# Substitutions in a minibinder against a GIY-YIG endonuclease

The surface we set out to examine belonged to a GIY-YIG endonuclease and spanned part of a β-sheet, a neighbouring helix and the adjoining loops. Like many protein surfaces, it mixed nonpolar, polar and charged side chains.

The target sequence: MAAHYVYRVFDRDGRLIYVGCTKNLFGRLRSHEINSWWAYQAARVTSKVYPDKRSGRDAECAAIRSERPRWNLFGRGSREMWTADEYADYVIACLNLSEPMTPYRLTRLQNLARHYRNRFGRELPVPIPESAA

The starting minibinder, 71 residues long: MLRGRVEIILSGDGVLLNLVPDPDAPDAPLPESLRGRPPLRLRDGTPFTGNQVVPADEAQEILDEIVARDR

Predicted starting complex, target first:
């Protein structure tokens, strides 16, 4: 059984921005520097060690749900329970994914914007593209 | 099982590793475990005392050894 690290990434203001789980902490952090759009915001990382993958994944899941890291896309709980700020952060993270703006992706983003407006009575604080690239 | 946590501050010259008690488990023995064993040493012979900058290419080895000692 390999030890797993559940880590928390904080920005310069002390805001929790990401929670993850890995067996190779510094390899994973380097991967974030290369592949994660939010990596430039990271200022401090903490980690806790768990004896196996299951306990690490369970702790990661619980932390995402209860601590609400800003940029995690998954594990955030039911959208019906999100605040307006949490919903907006989810959309910002989706916009920053390093993927082509396909018609499918654009439709999903437009649907999220419509649902935000309907639920919170105001526009998203960020623009959604009008057409696919 | 290591119950403490590691704080990591990224810097241009290396990685600050800081072993601290977990606030959710404040009786974690992490600092005492380090004191009660032969010191963990960096490749240059410097003892690791639980709060210092280490070369980035040694950081994972240091964590792995701390975890191994805490079994």
């Amino acid at each position: 059984m390999a030890a797993h690290y559940v880590y928390r990434v904080f920005d310069r203001d002390g805001r929790l921005i990401y929670v993850g789980c890995t067996k190779n902490l510094f390899g994973r952090l380097r991967s974030h520097e290369i592949n994660s759009w939010w990596a430039y915001q990271a200022a401090r990382v903490t980690s806790k060690v768990y004896p196996d993958k299951r306990s690490g994944r369970d702790a990661e899941c619980a932390a995402i749900r209860s601590e609400r890291p800003r940029w995690n896309l998954f594990g955030r709980g039911s959208r019906e329970m999100w605040t307006a700020d949490e919903y907006a952060d989810y959309v910002i993270a989706c916009l920053n994914l390093s993927e082509p703006m396909t018609p499918y992706r654009l439709t999903r983003l437009q649907n999220l914007a419509r649902h935000y407006r309907n639920r919170f009575g105001r526009e998203l604080p960020v623009p959604i593209p009008e057409s696919a690239a | 099982m290591l119950r403490g946590r590691v704080e990591i501050i990224l810097s241009g010259d290396g990685v600050l590793l800081n072993l601290v008690p977990d606030p959710d488990a404040p009786d974690a023995p992490l600092p005492e475990s380090l004191r009660g064993r032969p010191p963990l040493r960096l490749r240059d012979g410097t003892p690791f005392t639980g709060n210092q900058v280490v070369p980035a290419d040694e950081a994972q080895e240091i964590l792995d050894e701390i975890v191994a000692r805490d079994r």

Every structure and every effect on binding came from computer prediction and scoring of the complex, and none was measured. A script chose the substitutions and applied each trial to the best design so far, which I call the parent sequence. The starting design could not be placed on the target with confidence.

## Trial 1: I9K/L63D

We began with two new charges, replacing Ile9 in the binder's first strand and Leu63 in its second helix. Neither old residue had contacts we could trust. The variant was inferior by the score. Its placement stayed uncertain, so the interface offered no explanation, although trading nonpolar residues for charges can disturb a small fold.

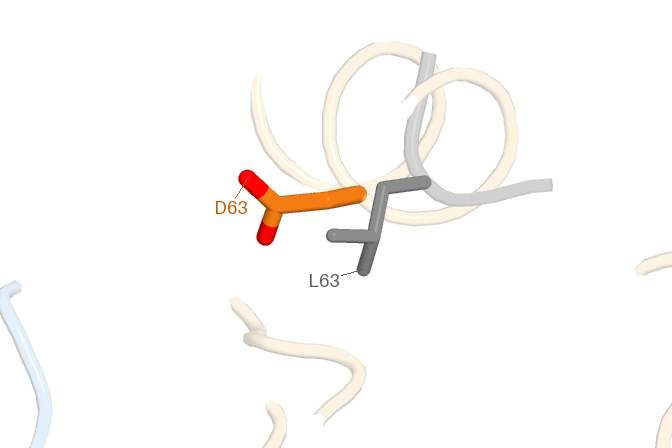
L63D with the old binder laid onto the new pose, the old side chain gray and the new one orange; target residues, blue in these close-ups, are too distant to appear. Here and below, any dashes link polar atoms that lie close in one sampled model; the text counts only contacts that most of the models share.

## Trial 2: R5P/V15G

Next came the binder's Arg5 and Val15, in the first and second strands, both without established partners. This pair was expected to reduce affinity. Again no dependable complex emerged. Proline lacks a backbone NH and glycine is very flexible, so either may have weakened the sheet.

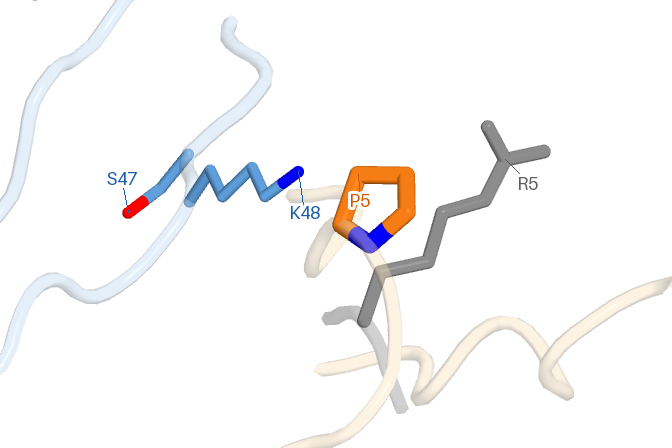
R5P near target Ser47 and Lys48, with the old binder laid onto the new pose.

## Trial 3: L17E/V67I

Here the binder's Leu17, in the second strand, became acidic, while Val67, in the second helix, gained a carbon. Their original contacts were unknown. By the score, the result was inferior. Docking remained unresolved, and we could not separate the two effects.

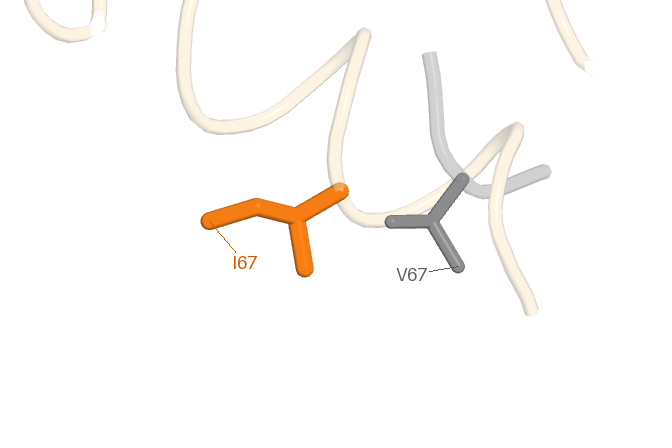
V67I with the old binder laid onto the new pose and no target residue near enough to draw.

## Trial 4: D64F

This substitution put an aromatic ring in place of Asp64, a residue of the binder's second helix with no assignable partner. The prediction was for reduced affinity. Phe64 had no reliable contacts either, leaving the cause open.

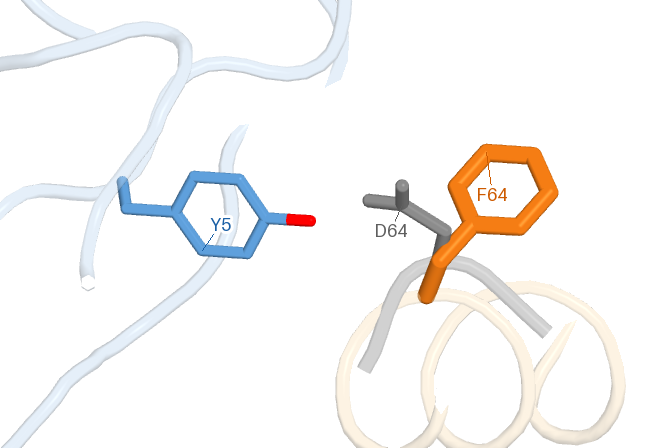
D64F shown with target Tyr5.

## Trial 5: R5K/Q60F

The binder's Arg5 became another basic residue, and Gln60, in the second helix, became aromatic. Neither had a defined role on the target. The parent sequence proved superior by the score. The variant still lacked a trustworthy orientation, so no contact could account for the difference.

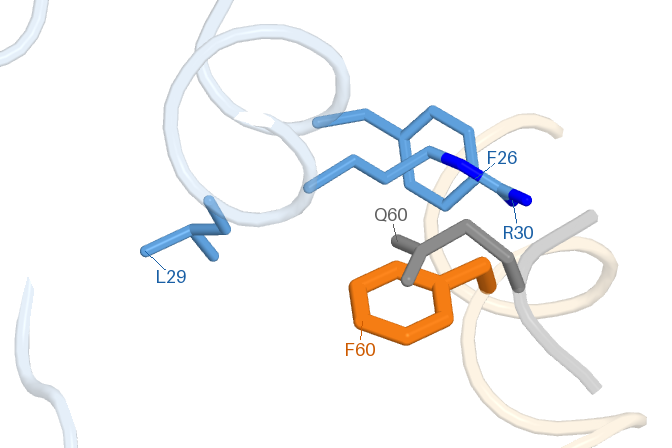
Q60F near target Phe26, Leu29 and Arg30, with the old binder laid onto the new pose.

## Trial 6: A59Y

Ala59, also in the binder's second helix and without known contacts, grew into a tyrosine. Affinity was expected to fall. The ring may have been hard to accommodate, but with the complex still uncertain, that was only a guess.

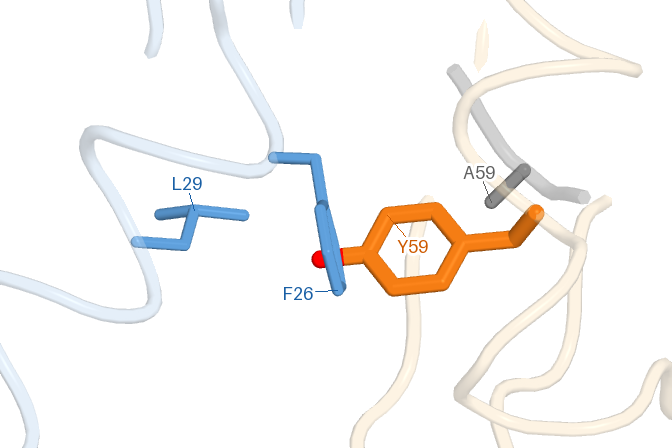
A59Y beside target Phe26 and Leu29.

## Trial 7: D22R

This trial reversed the charge of Asp22, a binder loop residue whose partners were undetermined. The variant came out inferior by the score. Arg22 had no credible placement that might have told us why, and the starting design remained the parent sequence.

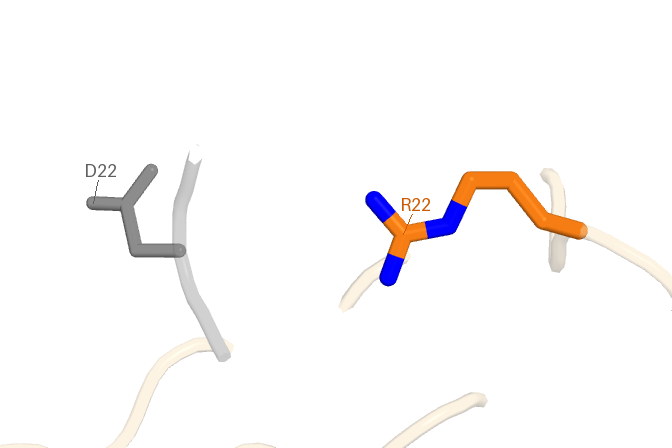
D22R with the old binder laid onto the new pose and no target residue within drawing range.

## Trial 8: V6I

Val6, in the binder's first strand and likewise without established contacts, was lengthened by one carbon. The substitution was expected to enhance affinity, and it entered the parent sequence.

Now we had a complex we could read. The binder's Ile6 rested against target Tyr5, and its backbone formed a hydrogen bond with the backbone of target Ser47. Isoleucine kept valine's preference for strands while reaching a little farther, which plausibly helped the two strands settle together.

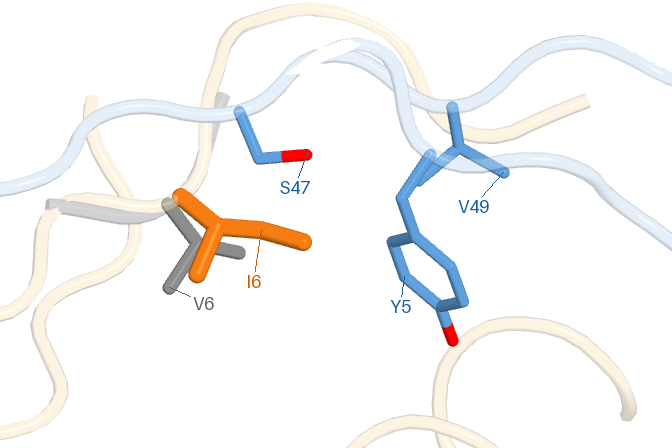
V6I among target Tyr5, Ser47 and Val49.

## Trial 9: A59R/L63V

Both substitutions fell in the binder's second helix. Ala59 had touched target Phe26, and Leu63 had nestled among target Tyr5, Leu25 and Phe26. The variant was far inferior by the score.

The binder could no longer be placed reliably. Arginine may have brought too much bulk and charge to a nonpolar patch, or valine, shorter and less suited to helices, may have left a gap.

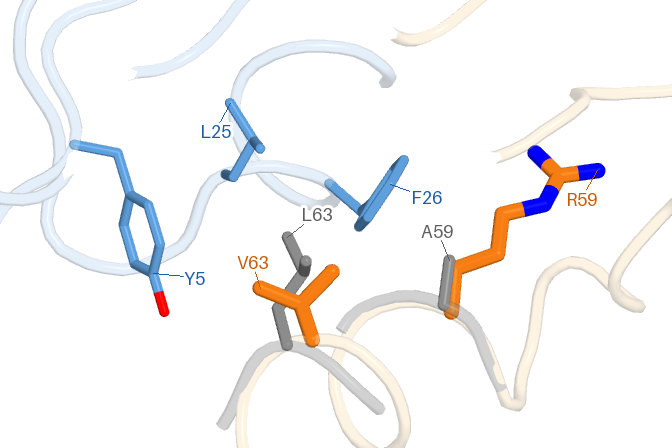
L63V and A59R with target Tyr5, Leu25 and Phe26.

## Trial 10: E7D/G14T

In the binder's first strand, Glu7 had formed a salt bridge with target Arg44. Gly14, in the second strand, had made no lasting contact. Together the substitutions were expected to enhance affinity greatly, and both were carried forward.

Asp7 kept the salt bridge, and Thr14 stayed off the target. Elsewhere, binder Leu17 reached target Phe26 and binder Asp22 reached target Lys48, while binder Arg5 came near the like-charged target Arg44. The binder's Ile8 and Leu63 lost contact with target Leu25. Threonine may have steadied its strand, or the shorter acid may have adjusted the fit; neither was tested alone.

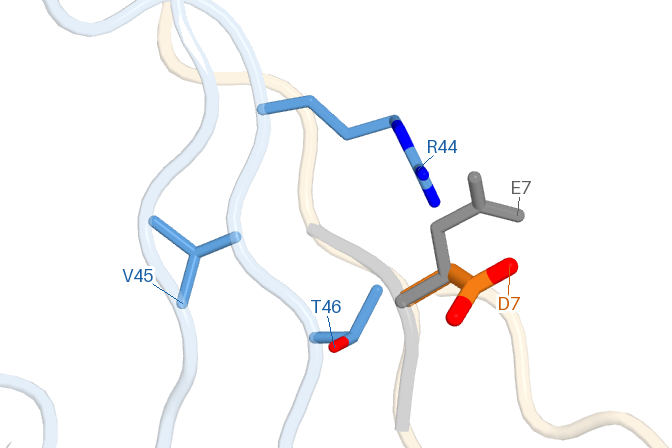
E7D opposite target Arg44, Val45 and Thr46.

## Trial 11: D22E/Q60N

The binder's Asp22 had lain against target Lys48 in a salt bridge. Its Gln60 had touched target Asn24, Leu25 and Phe26, with hydrogen bonds to the backbone of the latter two and to target Tyr5. Lengthening the acid and shortening the amide was expected to reduce affinity sharply.

The docking became uncertain. Both functional groups had been preserved, so reach was a likely issue. Asparagine may have fallen short of the target backbone, though glutamate could also have contributed.

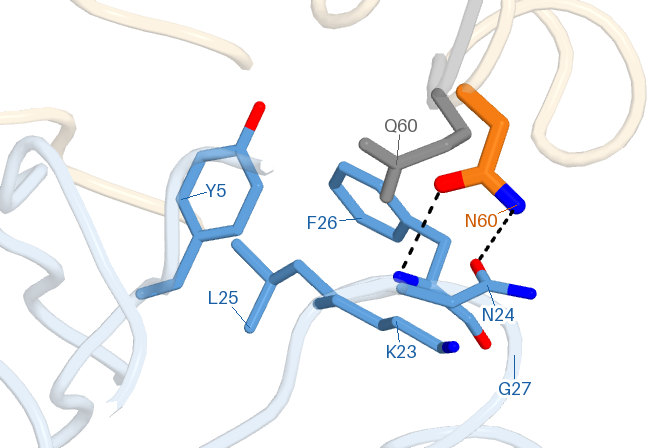
Q60N with target Tyr5 and the stretch from Lys23 to Gly27.

## Trial 12: L16H/D64E

Leu16, in the binder's second strand, had no persistent partner, and its Asp64 only grazed target Tyr5. This variant was superior by the score and became the parent sequence.

His16 made no lasting contact, and Glu64 still just brushed target Tyr5. Binder Leu10 gained contact with target Phe26, while binder Gln60 gave up its hydrogen bond to target Tyr5 and its side-chain packing against Leu25. These shifts did not clearly explain the gain. Glutamate's greater preference for helices was one possible contribution.

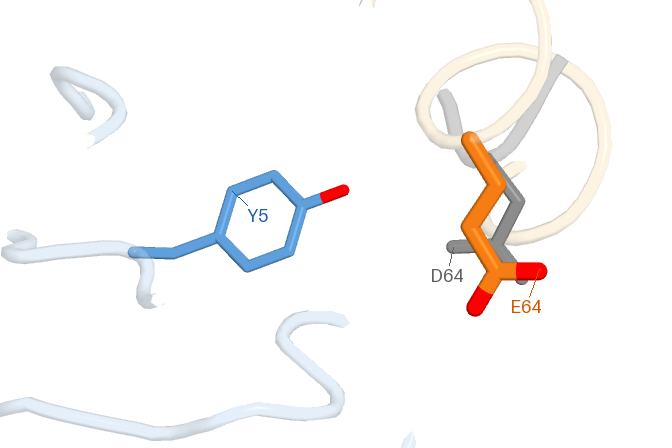
D64E next to target Tyr5.

## Trial 13: D22Y/V67Y

Tyrosines replaced the binder's Asp22, which had paired with target Lys48, and Val67, which had leaned on target Val49. A large reduction in affinity was predicted.

No convincing arrangement survived. Tyr22 could not supply a negative charge for the salt bridge, and Tyr67 may have crowded a spot that valine had fitted. Either could have driven the loss.

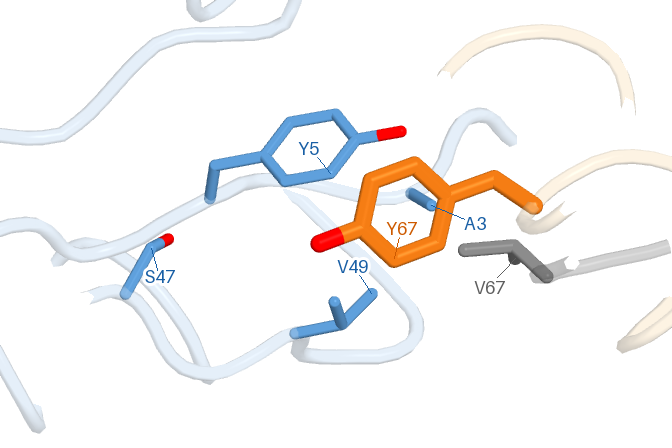
V67Y near target Ala3, Tyr5, Ser47 and Val49, with the variant laid onto the earlier design's pose.

## Trial 14: L17R/L63F

The binder's Leu17 had sat against target Phe26. Its Leu63 had touched that ring too, along with target Tyr5 and, once again, Leu25. By the score, replacing both was far inferior.

Confidence in the complex was lost. Arginine probably suited this nonpolar cluster poorly, and the rigid phenylalanine may have been the wrong shape for the space, but their effects could not be told apart.

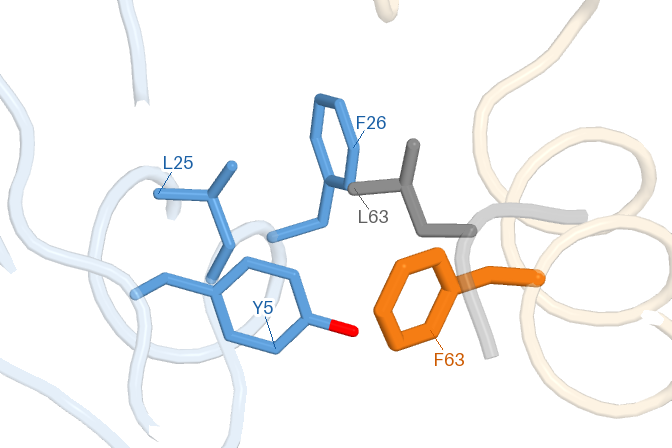
L63F near target Tyr5, Leu25 and Phe26, with the variant laid onto the earlier design's pose.

## Trial 15: R5Y/V15Y

The binder's Arg5 had rested on target Thr46 and Lys48, close to the positive charge of target Arg44. Its Val15 had touched target Phe26. The two tyrosines were expected to reduce affinity substantially.

Tyr5 of the binder kept only target Thr46, and Tyr15 still met target Phe26. Binder Leu10 left that ring for target Ala42 and a backbone hydrogen bond with Ala43, while binder Ile9 reached target Arg44. Binder Asp22 lost target Lys48 altogether. The larger rings apparently rearranged the interface, outweighing any benefit of removing the charge repulsion.

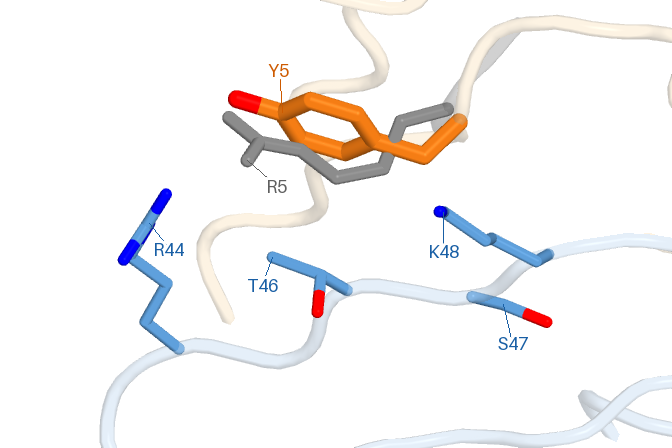
R5Y with target Arg44, Thr46, Ser47 and Lys48.

## Trial 16: D24S/E64M

Asp24, in a binder loop, had formed its own salt bridge with target Lys48, and binder Glu64 had only skimmed target Tyr5. Removing both charges gave a design that was inferior by the score.

Ser24 had no stable partner, and Met64 made no better contact with target Tyr5. Binder Asp22 also came away from target Lys48. Losing both salt bridges was the likeliest reason, although methionine may have played a part.

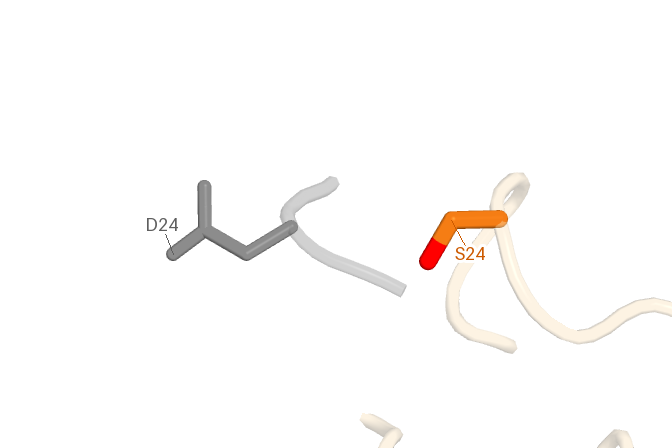
D24S with the old binder laid onto the new pose and no target residue close enough to show.

## The design carrying V6I/E7D/G14T/L16H/D64E

The best design overall came from trial 12. It was far superior to the start by the score, and its interface was predicted with confidence.

Its sequence: MLRGRIDIILSGDTVHLNLVPDPDAPDAPLPESLRGRPPLRLRDGTPFTGNQVVPADEAQEILEEIVARDR

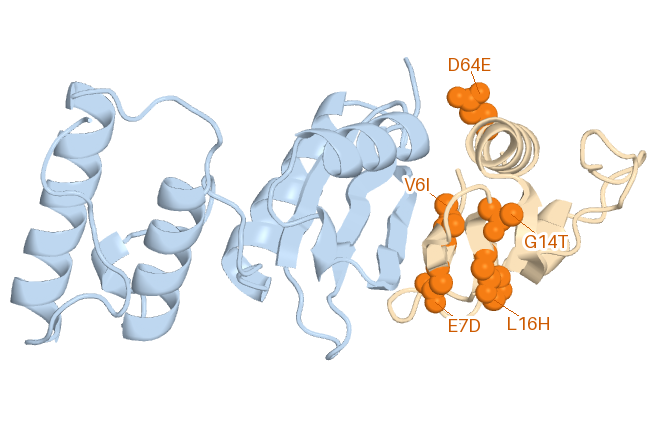
The whole final complex, with the target pale blue, the binder pale orange and the side chains that differ from the start as orange spheres.

## What the predictions favored on this surface

First, the predictions favored pairing with the target's strand, through backbone hydrogen bonds from binder Ile6 to target Ser47 and from binder Ile8 to target Val45. Isoleucine over valine at position 6 was the only gain isolated to one substitution.

Second, they favored compact nonpolar side chains around target Phe26, supplied by binder Ile8, Leu10, Val15, Leu17, Ala59 and Leu63. Leu63 also reached target Tyr5 and Leu25, while binder Met1, Leu2 and Val67 covered target Val49.

Third, they favored polar groups of suitable reach: glutamine at binder position 60 for the backbone of target Leu25 and Phe26, and aspartates at 22 and 24 for target Lys48. Away from the main contacts, Asp7, Thr14, His16 and Glu64 of the binder were favored as the pairs in which they arrived.

The changes to avoid, as the predictions had it, were charges or bulky rings in the nonpolar cluster, resizing binder Leu63 or Gln60, and removing the loop's acids. Most of those warnings rested on paired substitutions, so they applied more firmly to each region than to any single residue.